The target is a YHS domain-containing protein from Flavobacteriaceae.

Target sequence: MNRIDTKICPTCGCSLVRLGLKNNSTTQIKYQKQSYSFCCSGCAKLFNDNPEKYIQEINDVVVCPVCLAEKNINQTVGVKYNDIEIPFCRCPHCVSEFQDKPQYYIDRLAGKVEYNGLFNNLCC

Starting binder sequence: NSKREEAIRLILRIVREAEEAGLSEDEIWELLMKFADEIVREYGISPKEFYHIAKRAMRVGDEEELLEIFGQ

Modelled complex:
């Protein structure tokens, strides 16, 4: 079962897409053969001081493709799309909205489409 | 900026008091969202800054770390 690769800063737990950060403008650190991306240099510095702490804290965190909320995976509803398990927050509007234009939200979650929304829908 | 620092300290205080009261992470987030518009307006930070600060405060309790990341 495939999952959409999206970037979460391990230090702050924020989706980089939700913060409006472009894929080619983020700091990256390789740790134990894994690449991690950060929202800012401060978060990267803190990660370097204690990488295992932050990795453990985001281990089961996923991002809803519509509202961009970061959730523990056991607090999401999984829906399959083209053999990909896609996690959604438990808001039924997010699933419906995704199904209306699924490729747009997949592209946005992957960082291919820029997100410029304000932080006005905090509940999802 | 002293207003930004005040916002950071207020958000952290809200988080720590909520944790001492036994609120879950989801409950703390809901509590922070009740104050979001007021804090954004009163302290002159952007909604994205509020979001970023709030998320980090729930993962890191050290005021010095928050001020280093978000203080300008």
């Amino acid at each position: 079962m495939n999952r959409i690769d999206t970037k979460i800063c391990p230090t702050c737990g924020c989706s980089l897409v939700r913060l409006g950060l472009k894929n080619n403008s983020t700091t990256q650190i390789k740790y134990q053969k894994q690449s991690y991306s950060f929202c800012c240099s401060g978060c990267a510095k803190l990660f370097n001081d204690n990488p295992e702490k932050y990795i453990q804290e985001i281990n089961d965190v996923v991002v809803c493709p519509v509202c961009l909320a970061e959730k523990n995976i056991n607090q999401t509803v999984g829906v399959k799309y083209n053999d990909i398990e896609i996690p959604f927050c438990r808001c039924p509007h997010c699933v419906s909205e995704f199904q209306d234009k699924p490729q747009y939200y997949i592209d946005r979650l992957a960082g291919k489409v820029e997100y410029n929304g304000l932080f006005n829908n905090l509940c999802c | 900026n002293s207003k930004r620092e005040e916002a950071i300290r207020l958000i952290l205080r809200i988080v720590r008091e909520a944790e001492e009261a036994g609120l879950s992470e989801d409950e703390i987030w809901e509590l922070l969202m009740k104050f979001a518009d007021e804090i954004v307006r009163e302290y002159g930070i952007s909604p994205k800054e509020f979001y970023h600060i709030a998320k980090r405060a729930m993962r890191v309790g050290d005021e010095e770390e928050l001020l280093e990341i978000f203080g300008q």

All structures and effects on binding described here are computed predictions, not measurements.

## Variant 1: positions 51, 55, 56 and 59

Helix 3 of the binder takes four changes: Tyr51 to Phe, Lys55 to Gln, Arg56 to Gln and Arg59 to Leu. Predicted affinity decreases, so the starting design remains the running best.

Originally, Tyr51 hydrogen-bonds to target Glu70, Lys55 and Arg59 form salt bridges with target Glu70 and Glu57 respectively, and both arginines hydrogen-bond to the target's backbone. The variant cannot be placed reliably on the target. Removing a hydroxyl and three positive charges probably undoes this polar network, though no single change can be blamed.

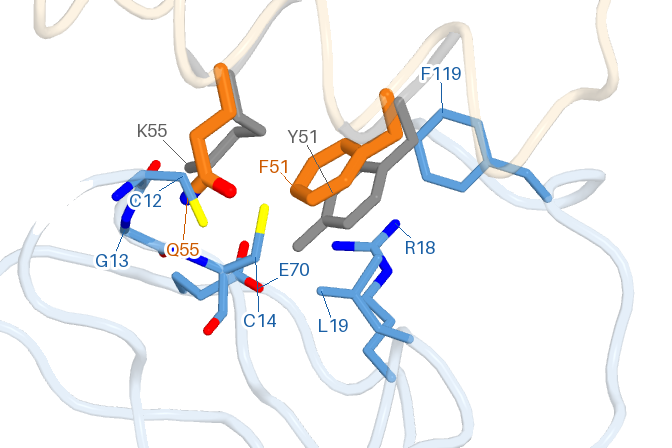
Tyr51 to Phe and Lys55 to Gln overlaid on the earlier pose, with old side chains gray, new ones orange, and target residues including Cys14, Arg18 and Glu70 blue. Here and below, any dashes link polar atoms that lie close in one sampled model; some don't hold up in repeat predictions, and the text doesn't count them.

## Variant 2: positions 48 and 55

Changing Lys48 to Glu and Lys55 to Ile, both in helix 3, gives a poorer predicted binder. Lys48 had hydrogen-bonded to the backbone of target Leu19, and Lys55 had paired with target Glu70. The new contacts are uncertain, but neither replacement offers lysine's positive charge or hydrogen-bond donor, which may explain the loss.

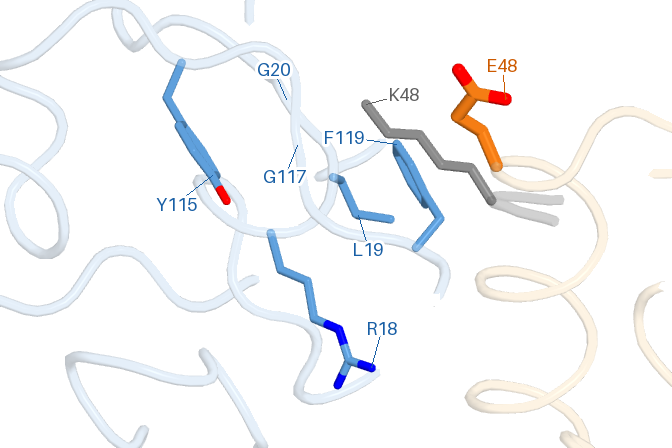
Lys48 to Glu, with target Arg18, Leu19 and Phe119.

## Variant 3: position 52

With His52 to Met in helix 3, predicted affinity increases, and the change is carried forward. Histidine lay against target Cys12, Leu19 and Cys39; methionine lies against target Cys14, Leu19 and Cys39. A flexible, nonpolar side chain plausibly fits this cysteine-rich patch better than a polar ring.

Other binder residues adjust too. Asp26 gains a salt bridge to target Lys71, and Tyr51 and Lys55 gain hydrogen bonds to target Arg18 and the Glu70 backbone, while Arg59 loses contact with target Pro10 and Cys12.

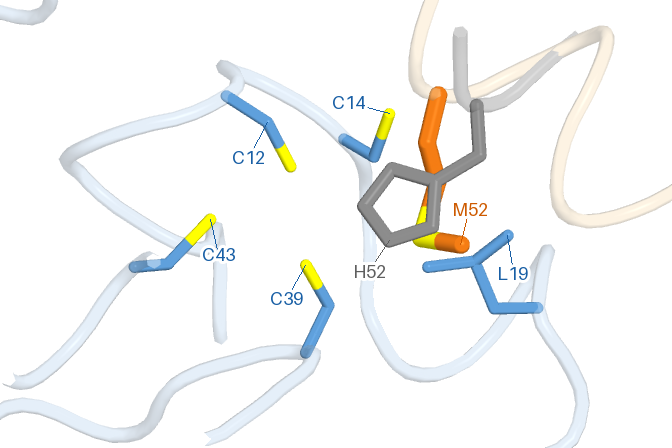
His52 to Met among target Cys12, Cys14, Leu19 and Cys39.

## Variant 4: positions 40 and 69

Val40 to Met in helix 2 and Ile69 to Met in helix 4 are together predicted to improve binding. Both join the running best.

Val40 had no consistent partner, whereas the longer Met40 reaches target Phe119. Met69 keeps isoleucine's contacts with target Cys43 and Leu46, and binder Glu65 now rests against target Tyr54. Covering more of the phenylalanine ring is an attractive explanation, but neither change is tested alone.

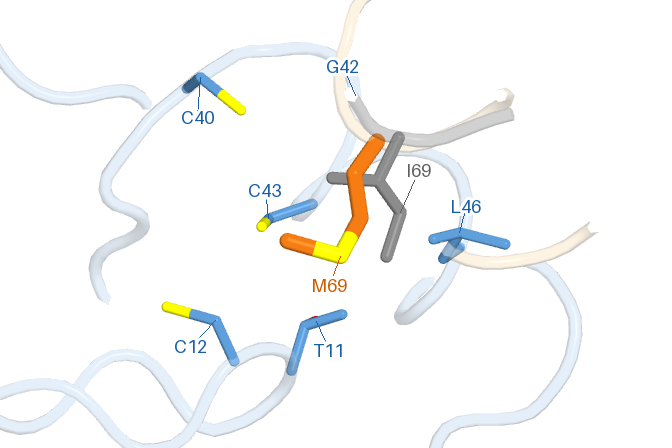
Ile69 to Met, with target Cys43 and Leu46.

## Variant 5: position 56

Arg56 to Gln, this time alone, makes a much poorer predicted binder. From helix 3, the arginine hydrogen-bonds to the backbone of target Thr11, lies against target Tyr54 and forms a salt bridge with target Glu57. With glutamine, no dependable binding arrangement emerges. Arginine's reach and charge apparently outweigh any repulsion from nearby target Lys53.

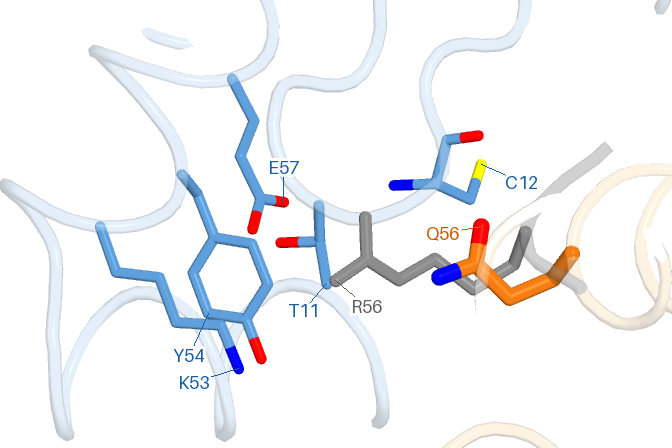
Arg56 to Gln, with target Thr11, Lys53, Tyr54 and Glu57.

## Variant 6: positions 40, 47, 50 and 65

This variant combines Met40 to Tyr in helix 2, Pro47 to Gly and Phe50 to Trp in helix 3, and Glu65 to Leu in helix 4. Predicted affinity decreases sharply.

The first three positions had all contacted target Phe119. Now the binder shifts, Tyr40 and Trp50 find no lasting contact, and Gly47 only grazes the ring, so the larger aromatics may not fit here. Leu65 still touches target Leu46 but gives up glutamate's salt bridge to target Lys53 and hydrogen bond to target Tyr54. Either site could account for the loss.

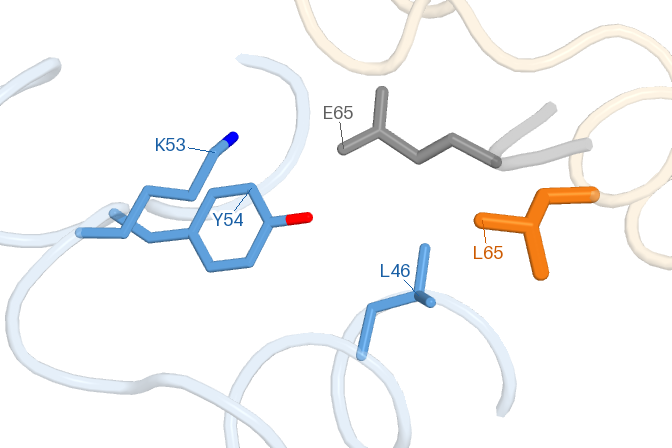
Glu65 to Leu, with target Leu46, Lys53 and Tyr54.

## Variant 7: positions 59 and 65

Arg59 to Met in helix 3, paired with Glu65 to Ala in helix 4, is predicted to impair binding severely. Met59 sits against target Gly13 and Glu57 but cannot donate arginine's hydrogen bond to that glycine's backbone. Ala65 hardly reaches target Leu46 and loses target Lys53 and Tyr54 altogether. The missing polar bonds are the likely cost, though each position's share is unknown.

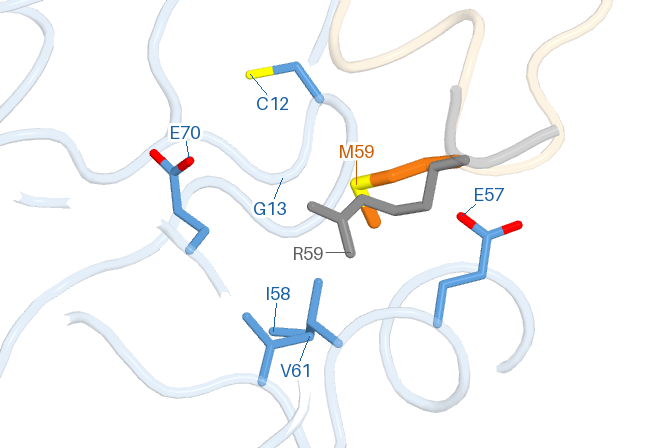
Arg59 to Met, with target Cys12, Gly13 and Glu57.

## Variant 8: position 68

Glu68 to Arg in helix 4 leaves predicted affinity about the same and is not kept. Glutamate pairs with target Lys45 while sitting near the like-charged target Asp49. Arginine pairs with that aspartate instead, and both side chains touch target Leu46. Exchanging one salt bridge for another seems an even trade.

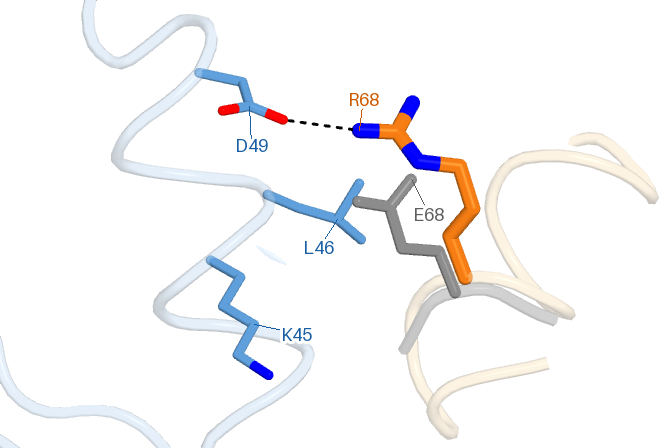
Glu68 to Arg, with target Lys45, Leu46 and Asp49.

## Variant 9: position 56

When helix 3 carries Arg56 to Glu, predicted affinity decreases greatly, and the binder's placement becomes uncertain. Glutamate cannot donate the hydrogen bond to the backbone of target Thr11 and would repel target Glu57. Since neutral glutamine also fares badly, losing arginine's interactions probably matters even without that repulsion.

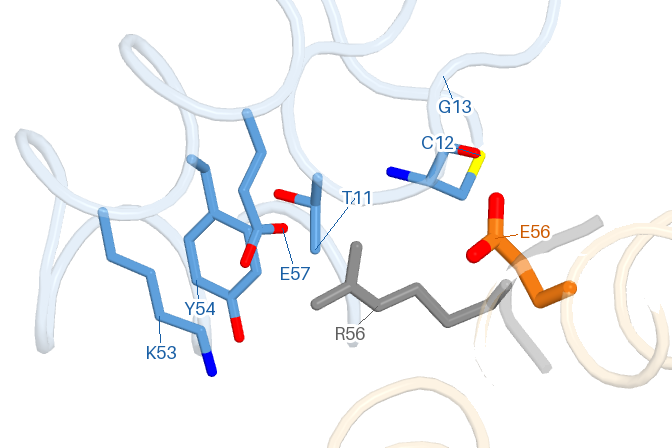
Arg56 to Glu, with target Thr11, Lys53, Tyr54 and Glu57.

## Variant 10: positions 51 and 65

Tyr51 to Asn in helix 3 and Glu65 to Asn in helix 4 yield a far poorer predicted binder. In the running best, Tyr51 nestles against target Cys14, Leu19 and Leu118 and hydrogen-bonds to target Arg18 and Glu70, while Glu65 engages target Lys53 and Tyr54. There is no trustworthy complex to inspect, but asparagine is probably too small to replace the ring, and it lacks glutamate's charge.

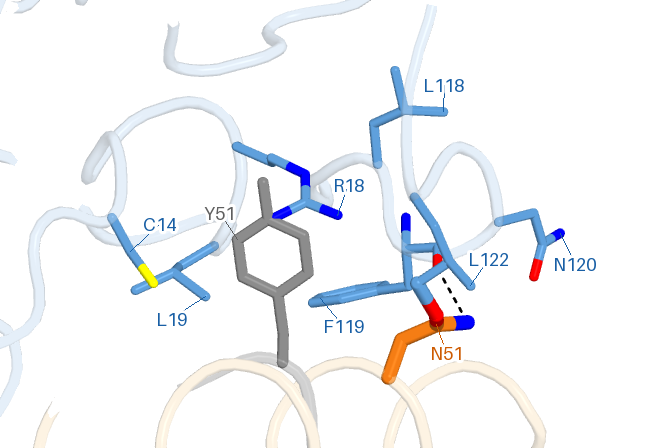
Tyr51 to Asn, with target Cys14, Arg18, Leu19 and Leu118.

## Variant 11: position 68

Glu68 to Ile makes essentially no difference to predicted binding, and the running best stands. Isoleucine keeps helix 4's contact with target Leu46 and drops the salt bridge to target Lys45. That bridge therefore seems to contribute little overall, perhaps because repulsion from target Asp49 offsets it.

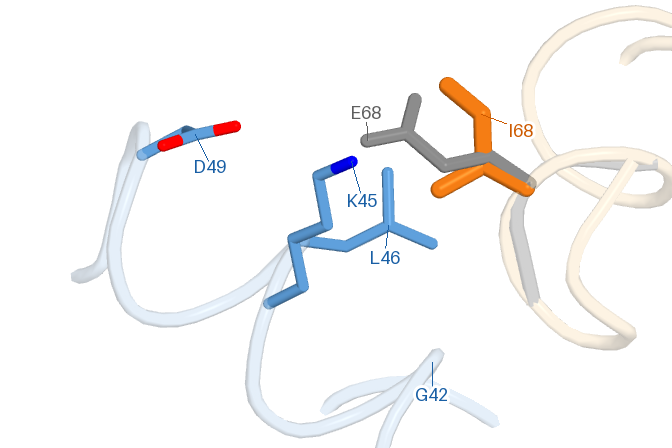
Glu68 to Ile, with target Gly42, Lys45, Leu46 and Asp49.

## Variant 12: positions 51, 52, 65 and 68

Tyr51 to Gln and Met52 to Val in helix 3 come with Glu65 to Arg and Glu68 to Asp in helix 4. The set is predicted to impair binding greatly.

The variant has no well-defined position on the target, so only the old contacts offer clues. Smaller side chains at 51 and 52 would cover less of target Cys14 and Leu19, and Arg65 would bring a positive charge toward target Lys53.

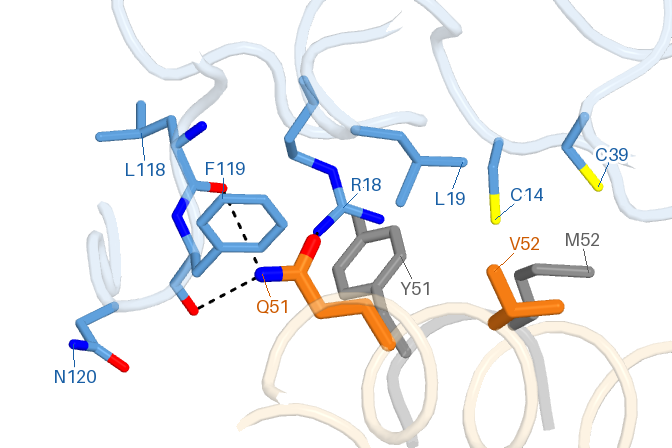
Tyr51 to Gln and Met52 to Val, with target Cys14, Arg18, Leu19 and Cys39.

## Variant 13: positions 26, 48, 51 and 59

Asp26 to Lys in helix 2 accompanies Lys48 to Arg, Tyr51 to Glu and Arg59 to Trp in helix 3. Predicted affinity decreases steeply.

Asp26 had paired with target Lys71, while Lys48 and Arg59 had bonded to the backbone at target Cys39 and Gly13. The new complex is too uncertain to read, but charge repulsion is one suspect: Lys26 would face target Lys71, and Glu51 would replace the tyrosine beside target Glu70.

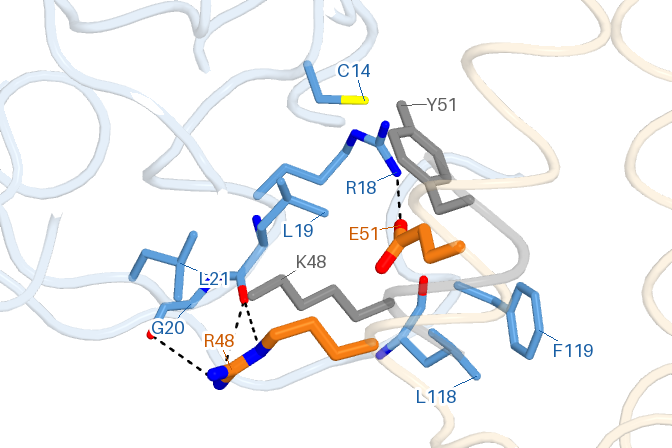
Tyr51 to Glu and Lys48 to Arg, with target Cys14, Arg18, Leu19 and Phe119.

## Variant 14: position 29

Trp29 to Met in helix 2 gives a better predicted binder, which becomes the running best. Tryptophan only brushed target Cys124, methionine has no persistent target contact, and binder Met52 loses its contact with target Leu19. These contacts do not explain the gain.

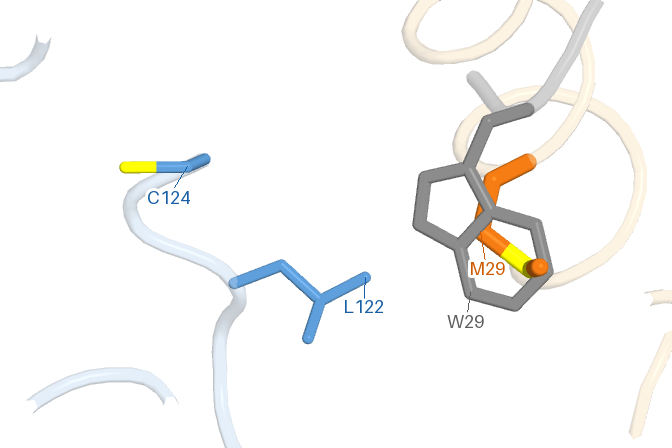
Trp29 to Met, with target Leu122 and Cys124.

## Variant 15: position 68

Glu68 to Arg returns, now alongside Met29, and predicted affinity is about unchanged. Once again this helix 4 position switches its salt bridge from target Lys45 to target Asp49 while staying against target Leu46, suggesting that either charge is acceptable. Glu68 is retained.

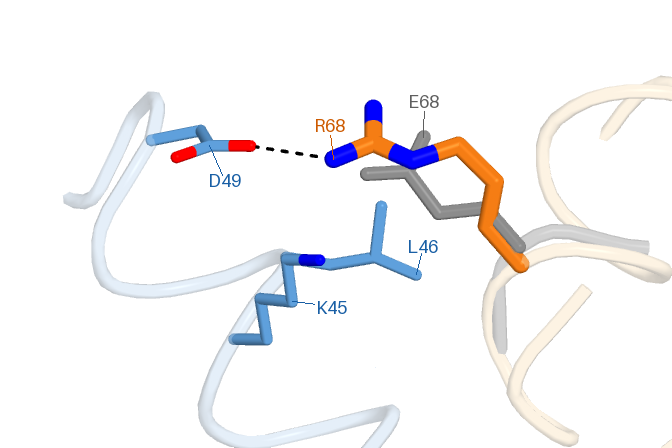
Glu68 to Arg beside target Lys45, Leu46 and Asp49.

## Variant 16: positions 1, 47, 67 and 71

The changes are Asn1 to Ser and Gly71 to Gln in the terminal loops, Pro47 to Ala in helix 3, and Leu67 to Val in helix 4. Predicted affinity increases, and all four are carried forward.

Ala47 contacts target Phe119 as proline did, Gln71 just reaches target Gly42, and positions 1 and 67 have no regular target partner before or after. Such small differences neither explain the result nor single out one change.

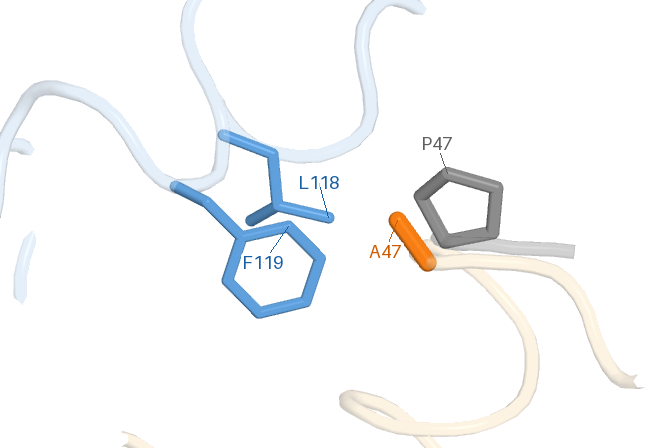
Pro47 to Ala, with target Leu118 and Phe119.

## Variant 17: positions 37 and 72

Asp37 to Met in helix 2 and Gln72 to Asn at the C-terminus are predicted to impair binding strongly. Neither new residue holds a target contact, and of the old pair only Gln72 skimmed target Ser41.

The larger losses lie elsewhere: Lys48 and Arg59 lose hydrogen bonds to the backbone of target Cys39 and Pro10, and Tyr51 parts from target Leu118. This suggests an indirect effect, whose cause the contacts do not reveal.

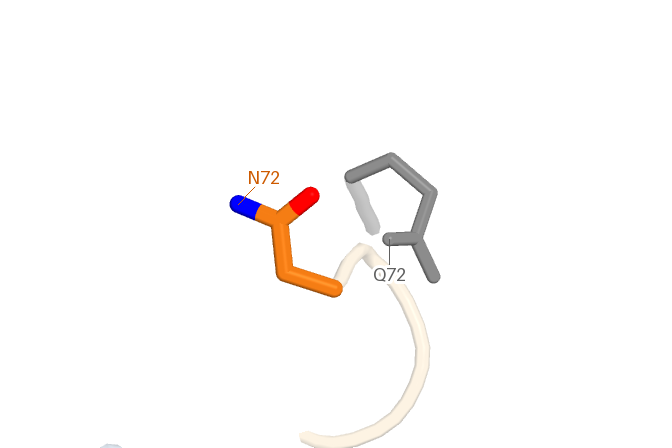
Gln72 to Asn, with the old binder overlaid on the new pose and no target residue near enough to draw.

## Variant 18: position 51

With Tyr51 to Gln alone in helix 3, predicted affinity decreases. Glutamine keeps the hydrogen bond to target Arg18 and the contacts with target Leu19 and Leu118, but loses target Cys14 and Glu70. Binder Lys55 also ends up near the like-charged target Arg18. Glutamine appears to do only part of the job of tyrosine's broad ring and hydroxyl.

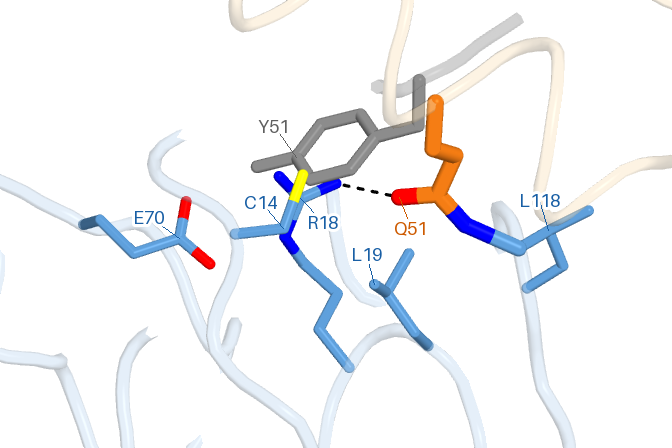
Tyr51 to Gln, with target Cys14, Arg18, Leu19, Glu70 and Leu118.

## The final design and what the target favors

Variant 16 is the overall best and a far better predicted binder than the start. It carries Asn1 to Ser, Trp29 to Met, Val40 to Met, Pro47 to Ala, His52 to Met, Leu67 to Val, Ile69 to Met and Gly71 to Gln.

Final binder sequence: SSKREEAIRLILRIVREAEEAGLSEDEIMELLMKFADEIMREYGISAKEFYMIAKRAMRVGDEEELVEMFQQ

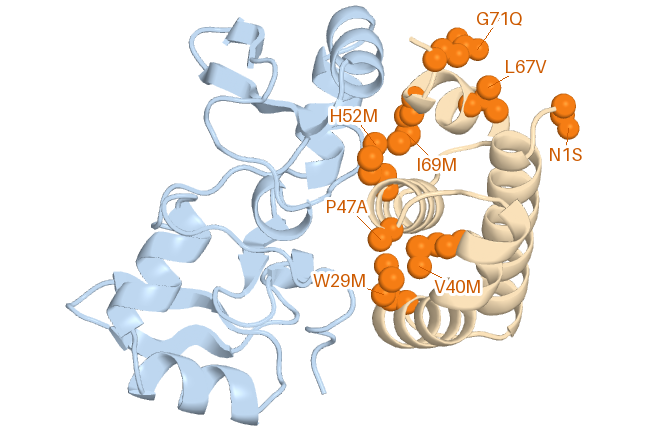
The final complex, with the target pale blue, the binder pale orange, and side chains that differ from the start as orange spheres.

The predictions favor an interface centered on binder helix 3, with tyrosine at 51 bridging target Arg18 and Glu70, methionine at 52 against the target's cysteines, and arginine at 56 reaching target Thr11 and Glu57. Single changes support each of these. Combined changes also suggest keeping Lys48, Lys55 and Arg59, long positive side chains that bond to the target's backbone or acidic groups, and Glu65 opposite target Lys53 and Tyr54.

On the flanks, the favored design is nonpolar: Met33, Ala36, Met40, Ala47 and Phe50 surround target Phe119, and Met69 covers target Cys43 and Leu46. Position 29 favors methionine over tryptophan for unclear reasons, while position 68 accepts glutamate, arginine or isoleucine. The predictions argue against shrinking Tyr51 or removing helix 3's positive charges. Less certainly, they discourage replacing Glu65, placing bulkier aromatics around target Phe119, and changing Asp37 and Gln72 together, even though that pair scarcely meets the target.